The target is a RelE/ParE family toxin from a type II toxin-antitoxin system. Its binding site combines an exposed strand with neighboring helices, where hydrophobic side chains lie among charged ones. The binder is a nanobody (VHH).

Target sequence: MTYELEFSKNALKKFDKLNPQIAEQFIRKLEAILENPKIPKNKLSGSIDLYKIKLRSAGYRLVYKVKDDVVVVLVLDVDRRDSIYKSL

Starting nanobody: EVQVVESGGGLVQPGGSLRLSCAASGFSFDLNSVNIGWYRQAPGNQHERVAIIKWFGVAGYPDSVKGRFTISRDNAKNTGYLQMNSLKSEDTAVYYCAAQVVVEGSPTYWGQGTQVTVSS

Co-folded model of the target and the binder:
Amino acid sequence: MTYELEFSKNALKKFDKLNPQIAEQFIRKLEAILENPKIPKNKLSGSIDLYKIKLRSAGYRLVYKVKDDVVVVLVLDVDRRDSIYKSL
Amino acid sequence: EVQVVESGGGLVQPGGSLRLSCAASGFSFDLNSVNIGWYRQAPGNQHERVAIIKWFGVAGYPDSVKGRFTISRDNAKNTGYLQMNSLKSEDTAVYYCAAQVVVEGSPTYWGQGTQVTVSS
């Protein structure tokens, strides 16, 4: 079962400003998790359904929500590590 | 009304080529972040995605068609394309275009399908 990938308007705006190589790296990681997106070690502390993907060398983080009812992975935010949690 | 219409299907010999077109109306590829995908279905089989091009230009293919099929897009013409080369009998199917606006809650728009038949 493969989840569909969607973006919030906020996340899409930020994603479209990324360097193309960074954007491609995030898409590759997102596509790799669409078969099984609930990865416990990447779950955000204190959340029910929020998870993260990091590009450690680039210092970027992406936050996504797993919406089981509609089989969607929803990207909520992408930014540099220290600023991403404020937009949630 | 949003519509997606495929064209370019037909009968071709093995080793031949076809170019499919996917024309969208009722919304703009330039004004929306739209993924374009091509899917195919032969009788009795599940559908298979054979190409996708992301709104920012990155394309992907499964191994079954990699190197033979090329997806492209012309956002100014609201049109996606699938160039199919070195066609095999196994490529015989109905081909569908899908346009997905990537913003949350947007539907995927499907065309009616175009038949591709690869036969000696």

Residues are numbered sequentially along each chain, not by an antibody scheme. At the start, the nanobody's CDR3 runs along the target strand, with Val102 and Glu104 making backbone hydrogen bonds to target Phe7. CDR2 faces the helices: Trp55 and Phe56 cover a patch formed by target Phe7, Leu12, Phe15 and Ile27, and Lys54 pairs with target Glu31.

All structures here are computed, as is every verdict on whether a mutation strengthens, weakens or maintains binding; nothing is measured. Each design is made from, and compared with, the best one so far, called the parent.

## Design 1: Gln100Tyr

Gln100Tyr, in CDR3, is predicted to bind more weakly than the starting nanobody. The glutamine only grazes target Glu4 and Leu5, so there is little contact to lose. An aromatic ring may fit poorly beside the strand, but the mutant cannot be placed reliably enough to tell.

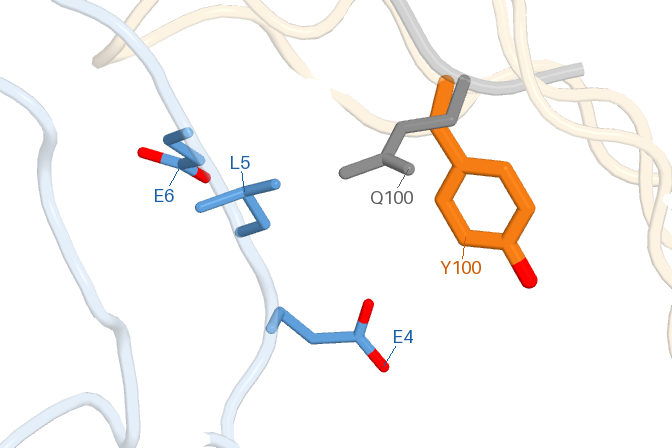
Gln100Tyr beside target Glu4, Leu5 and Glu6, with the old side chain in gray, the new one in orange and target residues in blue. The close-ups each come from a single predicted structure, whose polar contacts are dashed; the text counts only contacts that most of the models share.

## Design 2: Val102Thr

The CDR3 mutation Val102Thr brings a large predicted loss. Besides pairing with the target backbone, the valine rests against target Phe7 and Leu12. The mutant's binding geometry is uncertain, but threonine is nearly the same shape as valine, which suggests that a hydroxyl is unwelcome on this hydrophobic surface.

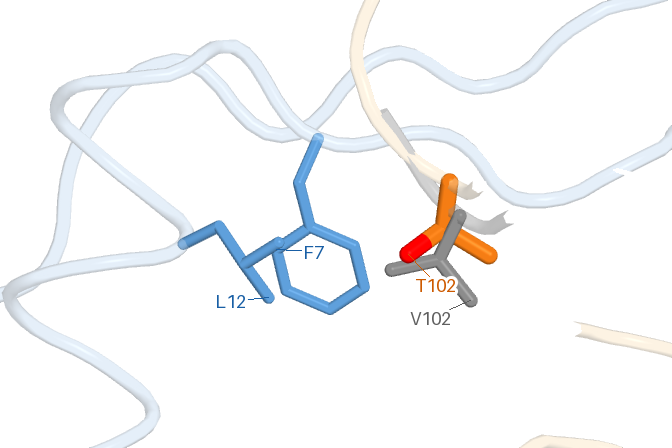
Val102Thr with target Phe7 and Leu12.

## Design 3: Gly105Met

With Gly105Met in CDR3, the nanobody is predicted to bind much more weakly. The glycine backbone hydrogen-bonds to target Glu6, and no dependable arrangement emerges for the mutant. A long side chain may crowd this close approach or alter the loop's conformation.

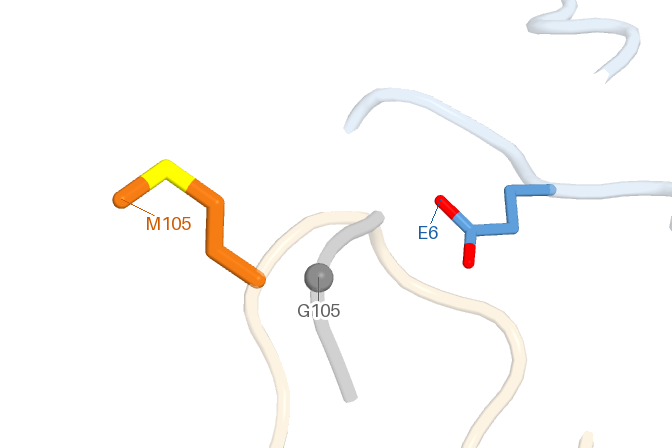
Gly105Met next to target Glu6.

## Design 4: Gly105Ala

Gly105Ala gives a predicted loss, though a smaller one than methionine. The complex is again too uncertain to show whether the hydrogen bond to target Glu6 survives. Since even a methyl group has a cost, the position probably depends on glycine's small size or its wider range of backbone angles.

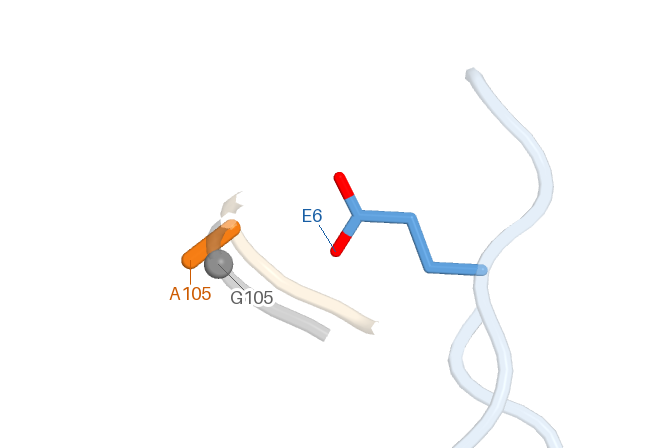
Gly105Ala next to target Glu6.

## Design 5: Gln100Trp and Val102Met

Together, Gln100Trp and Val102Met produce a large predicted loss. A bulky indole replaces the glutamine near target Glu4 and Leu5, and a flexible chain replaces the compact valine on target Phe7 and Leu12. Either could disturb the fit of CDR3 along the strand. The mutant has no trustworthy structure, and the two effects cannot be separated.

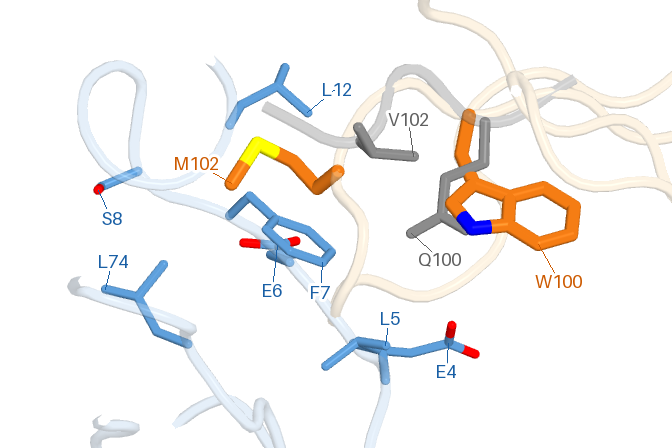
Gln100Trp and Val102Met laid onto the parent's pose, with target Glu4, Leu5, Glu6, Phe7 and Leu12.

## Design 6: Phe56Tyr and Gly60Lys

The CDR2 pair Phe56Tyr and Gly60Lys gives a predicted gain, and this design becomes the parent. Where Phe56 lies against target Phe15 and Ile27, Tyr56 contacts Ile27 and Glu31 and hydrogen-bonds to the latter. Gly60 has no stable partner, whereas Lys60 forms a salt bridge with that same glutamate.

Elsewhere, binder Lys54 switches from target Glu31 to Glu4, which framework Arg49 also engages, and binder Trp55 loses its contact with target Leu12 and its hydrogen bond to Asp16. A better match to the target's acidic residues plausibly explains the gain, though this comparison cannot divide the credit between the mutations.

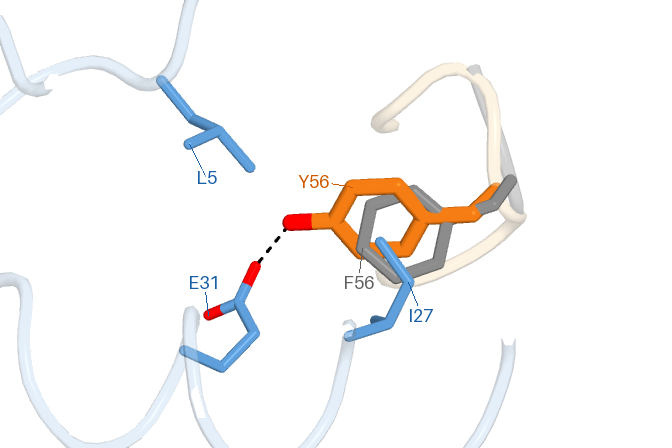
Phe56Tyr with target Leu5, Ile27 and Glu31, the old binder laid onto the new pose.

## Design 7: Ser33Gly

Ser33Gly, in CDR1, is predicted to bind more tightly and is carried forward. The serine sits against target Leu12, while the glycine only brushes it, so the contacts do not explain the gain. Extra backbone freedom in the loop is one possibility.

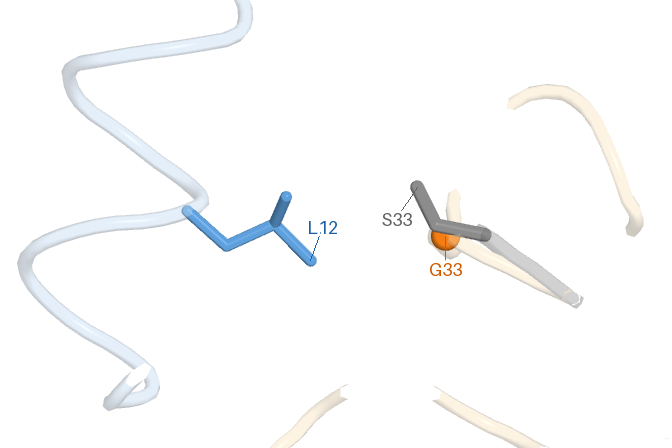
Ser33Gly beside target Leu12.

## Design 8: Tyr56Leu and Glu104Leu

Combining Tyr56Leu in CDR2 with Glu104Leu in CDR3 leads to a large predicted loss. In the parent, Tyr56 touches target Leu5, Ile27 and Glu31 and hydrogen-bonds to Glu31, while Glu104 forms a salt bridge with target Lys67 and leans on Leu74. Leucine side chains can make neither polar interaction. The mutant's placement is unreliable, and either mutation could be responsible.

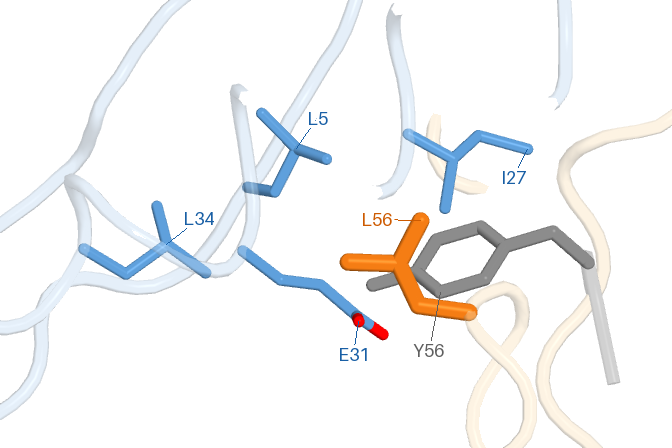
Tyr56Leu among target Leu5, Ile27, Glu31 and Leu34.

## Design 9: Val102Phe

Val102Phe is predicted to bind far more weakly. The parent's valine pairs with the backbone of target Phe7 and contacts Leu12, but the mutant settles into no convincing complex. Hydrophobicity alone seems insufficient here, perhaps because a ring is too large to sit between closely paired chains.

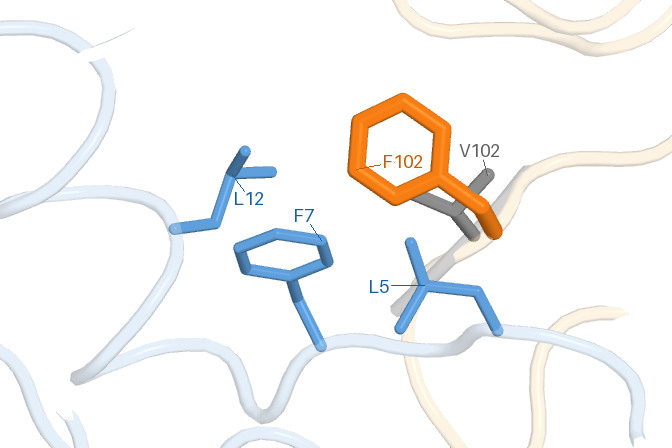
Val102Phe with target Leu5, Phe7 and Leu12.

## Design 10: Tyr56Phe

The reversion Tyr56Phe causes a large predicted loss. Phenylalanine still meets target Ile27 and Glu31, but the hydrogen bond to Glu31 and the contact with Leu5 disappear. Binder Lys60 is unchanged, so this comparison isolates the tyrosine hydroxyl, which likely anchors the ring by donating to the carboxylate.

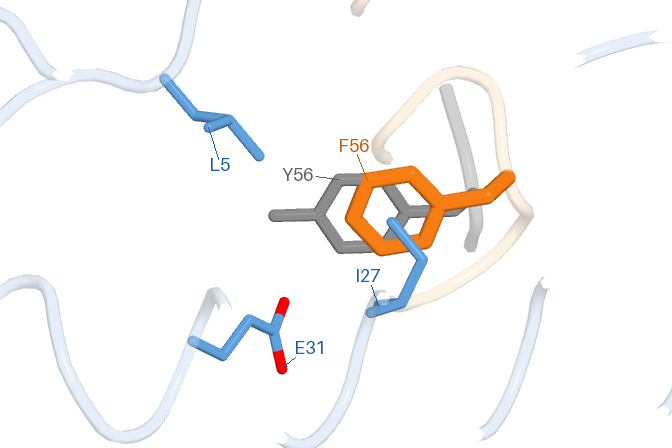
Tyr56Phe with target Leu5, Ile27 and Glu31.

## Design 11: Tyr56Asn and Glu104Val

A design carrying Tyr56Asn and Glu104Val is predicted to bind much more weakly. Asparagine can donate a hydrogen bond, but probably lacks the tyrosine's reach to target Glu31 and its coverage of Leu5 and Ile27. Valine cannot form the glutamate's salt bridge with target Lys67. With two mutations and an uncertain complex, the loss cannot be assigned to either.

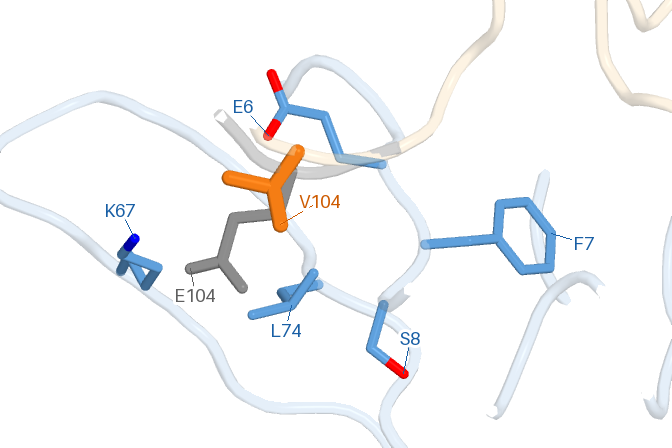
Glu104Val with target Glu6, Phe7, Ser8, Lys67 and Leu74.

## Design 12: Asn32Pro

Asn32Pro, in CDR1, yields a predicted gain and joins the parent. The asparagine makes no lasting contact, whereas proline rests against target Asp16. Binder Lys54 also recovers its salt bridge with target Glu31, and binder Val102 again packs against target Phe7. Proline restricts the backbone, so it may hold CDR1 in a shape that helps the neighboring loops seat.

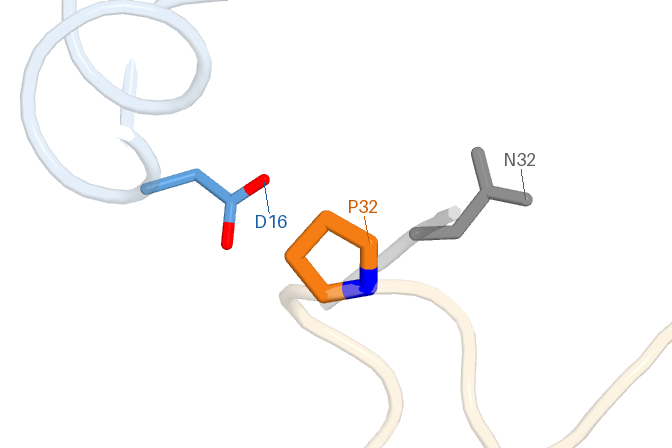
Asn32Pro beside target Asp16.

## Design 13: Val102Trp

For Val102Trp, the result is a large predicted loss. The indole lies on target Glu6 and Phe7 and gives up the valine's contact with Leu12. Binder positions 102 and 104 both lose their backbone hydrogen bonds to target Phe7, suggesting that the bulk pries CDR3 off the strand. Binder Lys54 also moves from target Glu31 to Glu4, and Tyr56 stops packing against Glu31. A new contact between binder Pro32 and target Leu12 does not compensate.

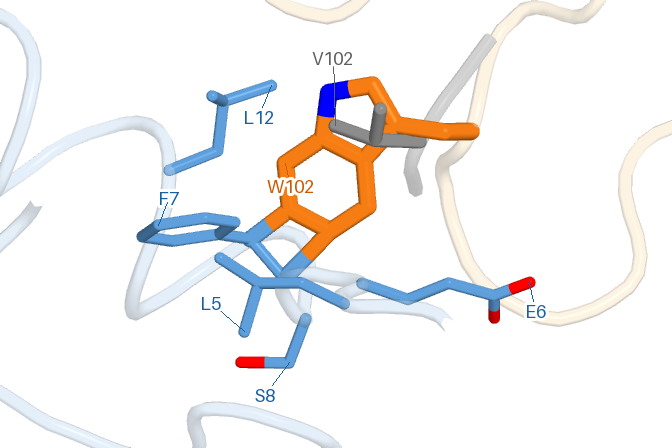
Val102Trp with target Leu5, Glu6, Phe7, Ser8 and Leu12.

## Design 14: Val102Tyr and Val103Ile

With Val102Tyr and Val103Ile in CDR3, predicted binding is far weaker. Ile103 keeps the valine's contact with target Lys9 and adds Leu12. Tyr102 shifts onto target Leu5 and Glu6, hydrogen-bonding to the Leu5 backbone. CDR3 again loses its pairing with target Phe7, and binder Lys54 trades target Glu31 for Glu4. The resemblance to Val102Trp points to the ring, although Val103Ile is not tested alone.

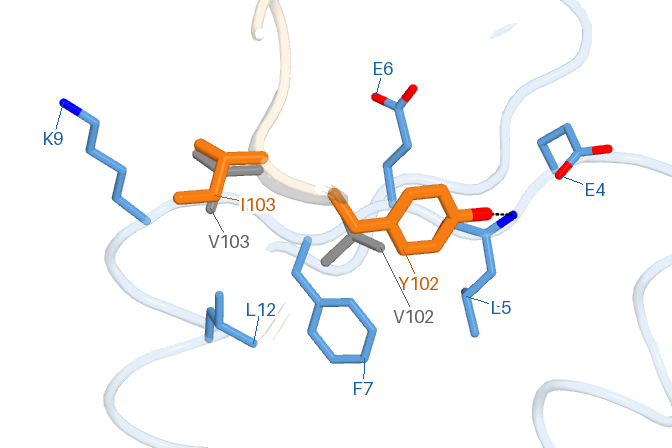
Val102Tyr and Val103Ile with target Glu4, Leu5, Glu6, Phe7, Lys9 and Leu12.

## Design 15: Tyr56Phe

Tyr56Phe, now made in the parent containing Pro32, gives a large predicted loss. The ring retains only target Ile27, losing Leu5 and both its packing and its hydrogen bond with Glu31. The salt bridge from binder Arg49 to target Glu4 also goes. The hydroxyl thus appears important in both backgrounds.

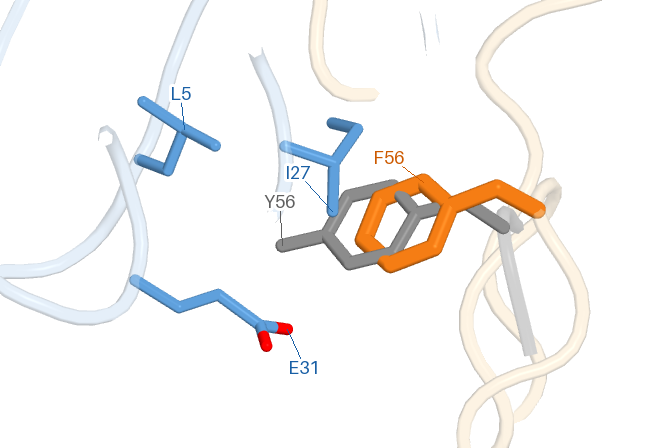
Tyr56Phe near target Leu5, Ile27 and Glu31.

## Design 16: Val103Glu and Glu104Asp

The double mutant Val103Glu and Glu104Asp is predicted to bind much more weakly. Most local contacts persist: Glu103 lies against target Lys9, and Asp104 keeps the interactions with target Phe7, Lys67 and Leu74. However, the shorter aspartate puts its negative charge near target Glu6, and binder Lys54 loses its salt bridge with target Glu31. Repulsion is a plausible cause, though replacing the hydrophobic Val103 may also contribute.

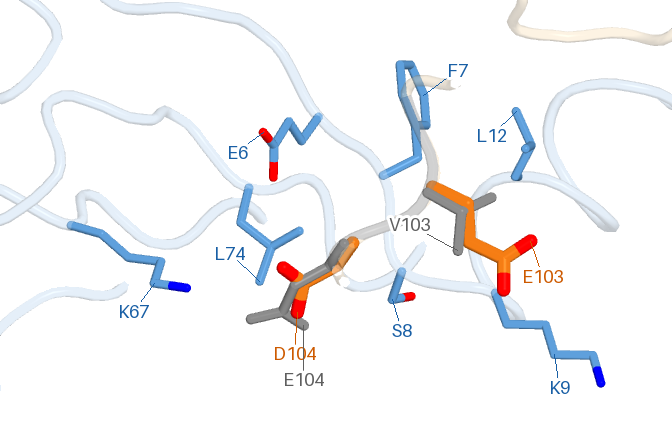
Val103Glu and Glu104Asp with target Glu6, Phe7, Lys9, Lys67 and Leu74.

## Design 17: Trp55Phe

Trp55Phe, in CDR2, leaves predicted binding about the same, and the parent keeps tryptophan. Trp55 contacts target Phe7, while the smaller ring reaches Leu12 and Phe15 as well. Either aromatic seems to suit this hydrophobic patch, and the added contacts bring no evident advantage.

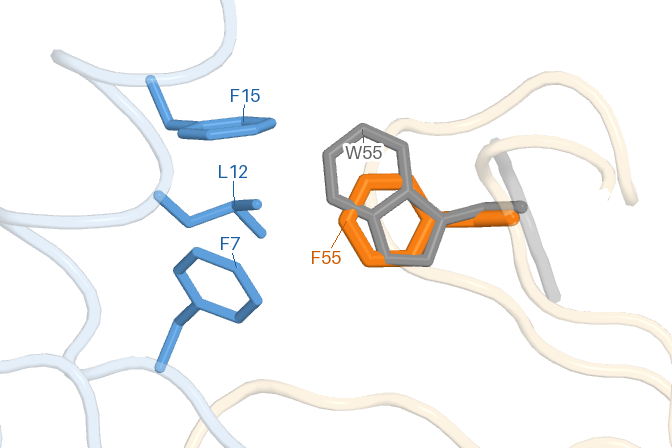
Trp55Phe with target Phe7, Leu12 and Phe15.

## Design 18: Glu104Ile

Glu104Ile is predicted to bind about as tightly as the parent and is not carried forward. Isoleucine loses the salt bridge with target Lys67 but preserves the backbone hydrogen bond to Phe7 and the packing against Leu74. The charge pair therefore looks dispensable, or is offset by a branched hydrophobic side chain that favors strand geometry.

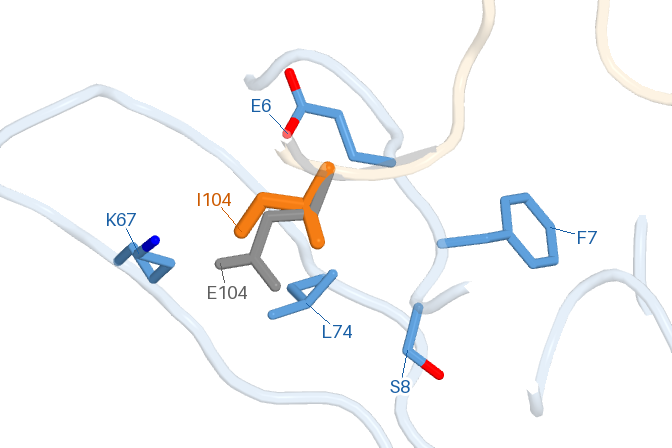
Glu104Ile with target Glu6, Phe7, Ser8, Lys67 and Leu74.

## What the predictions favor

The best overall is design 12, which carries Asn32Pro, Ser33Gly, Phe56Tyr and Gly60Lys and is predicted to bind far more tightly than the start, with a confidently modelled interface.

Final nanobody: EVQVVESGGGLVQPGGSLRLSCAASGFSFDLPGVNIGWYRQAPGNQHERVAIIKWYGVAKYPDSVKGRFTISRDNAKNTGYLQMNSLKSEDTAVYYCAAQVVVEGSPTYWGQGTQVTVSS

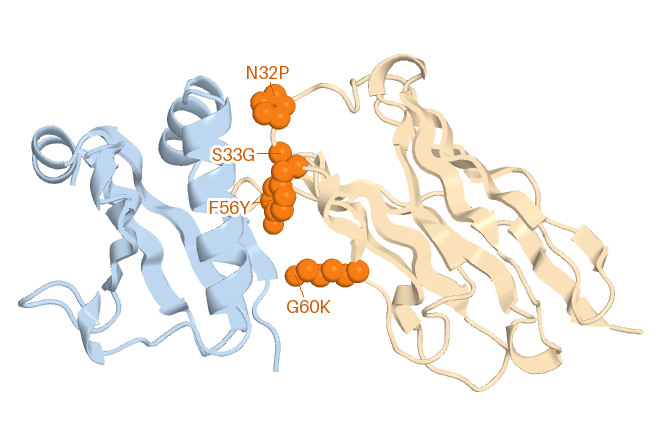
The whole final complex, with the target in pale blue, the binder in pale orange and the side chains that differ from the start as orange spheres.

Along the strand, the predictions favor a CDR3 whose backbone pairs with target Phe7 through binder positions 102 and 104. Position 102 calls for a compact hydrophobic side chain, with valine ahead of everything tried. Position 104 accepts glutamate or isoleucine against target Leu74, while binder Val103 covers target Lys9 and position 105 does best as glycine.

Around target Glu31 and Glu4, they favor hydrogen-bond donors and positive charge. Binder Tyr56 has the strongest support, with its ring on target Leu5 and Ile27 and its hydroxyl on Glu31. Binder Arg49, Lys54 and Lys60 supply salt bridges, though none is tested alone. Position 55 takes tryptophan or phenylalanine, and CDR1 does better with Pro32 and Gly33.

The binder changes to avoid, by these predictions, are a polar or aromatic residue at 102, a side chain at 105, tyrosine at 100 and removal of the hydroxyl at 56. Glutamate at 103 combined with aspartate at 104 is also disfavored, probably in part because it brings negative charge close to target Glu6.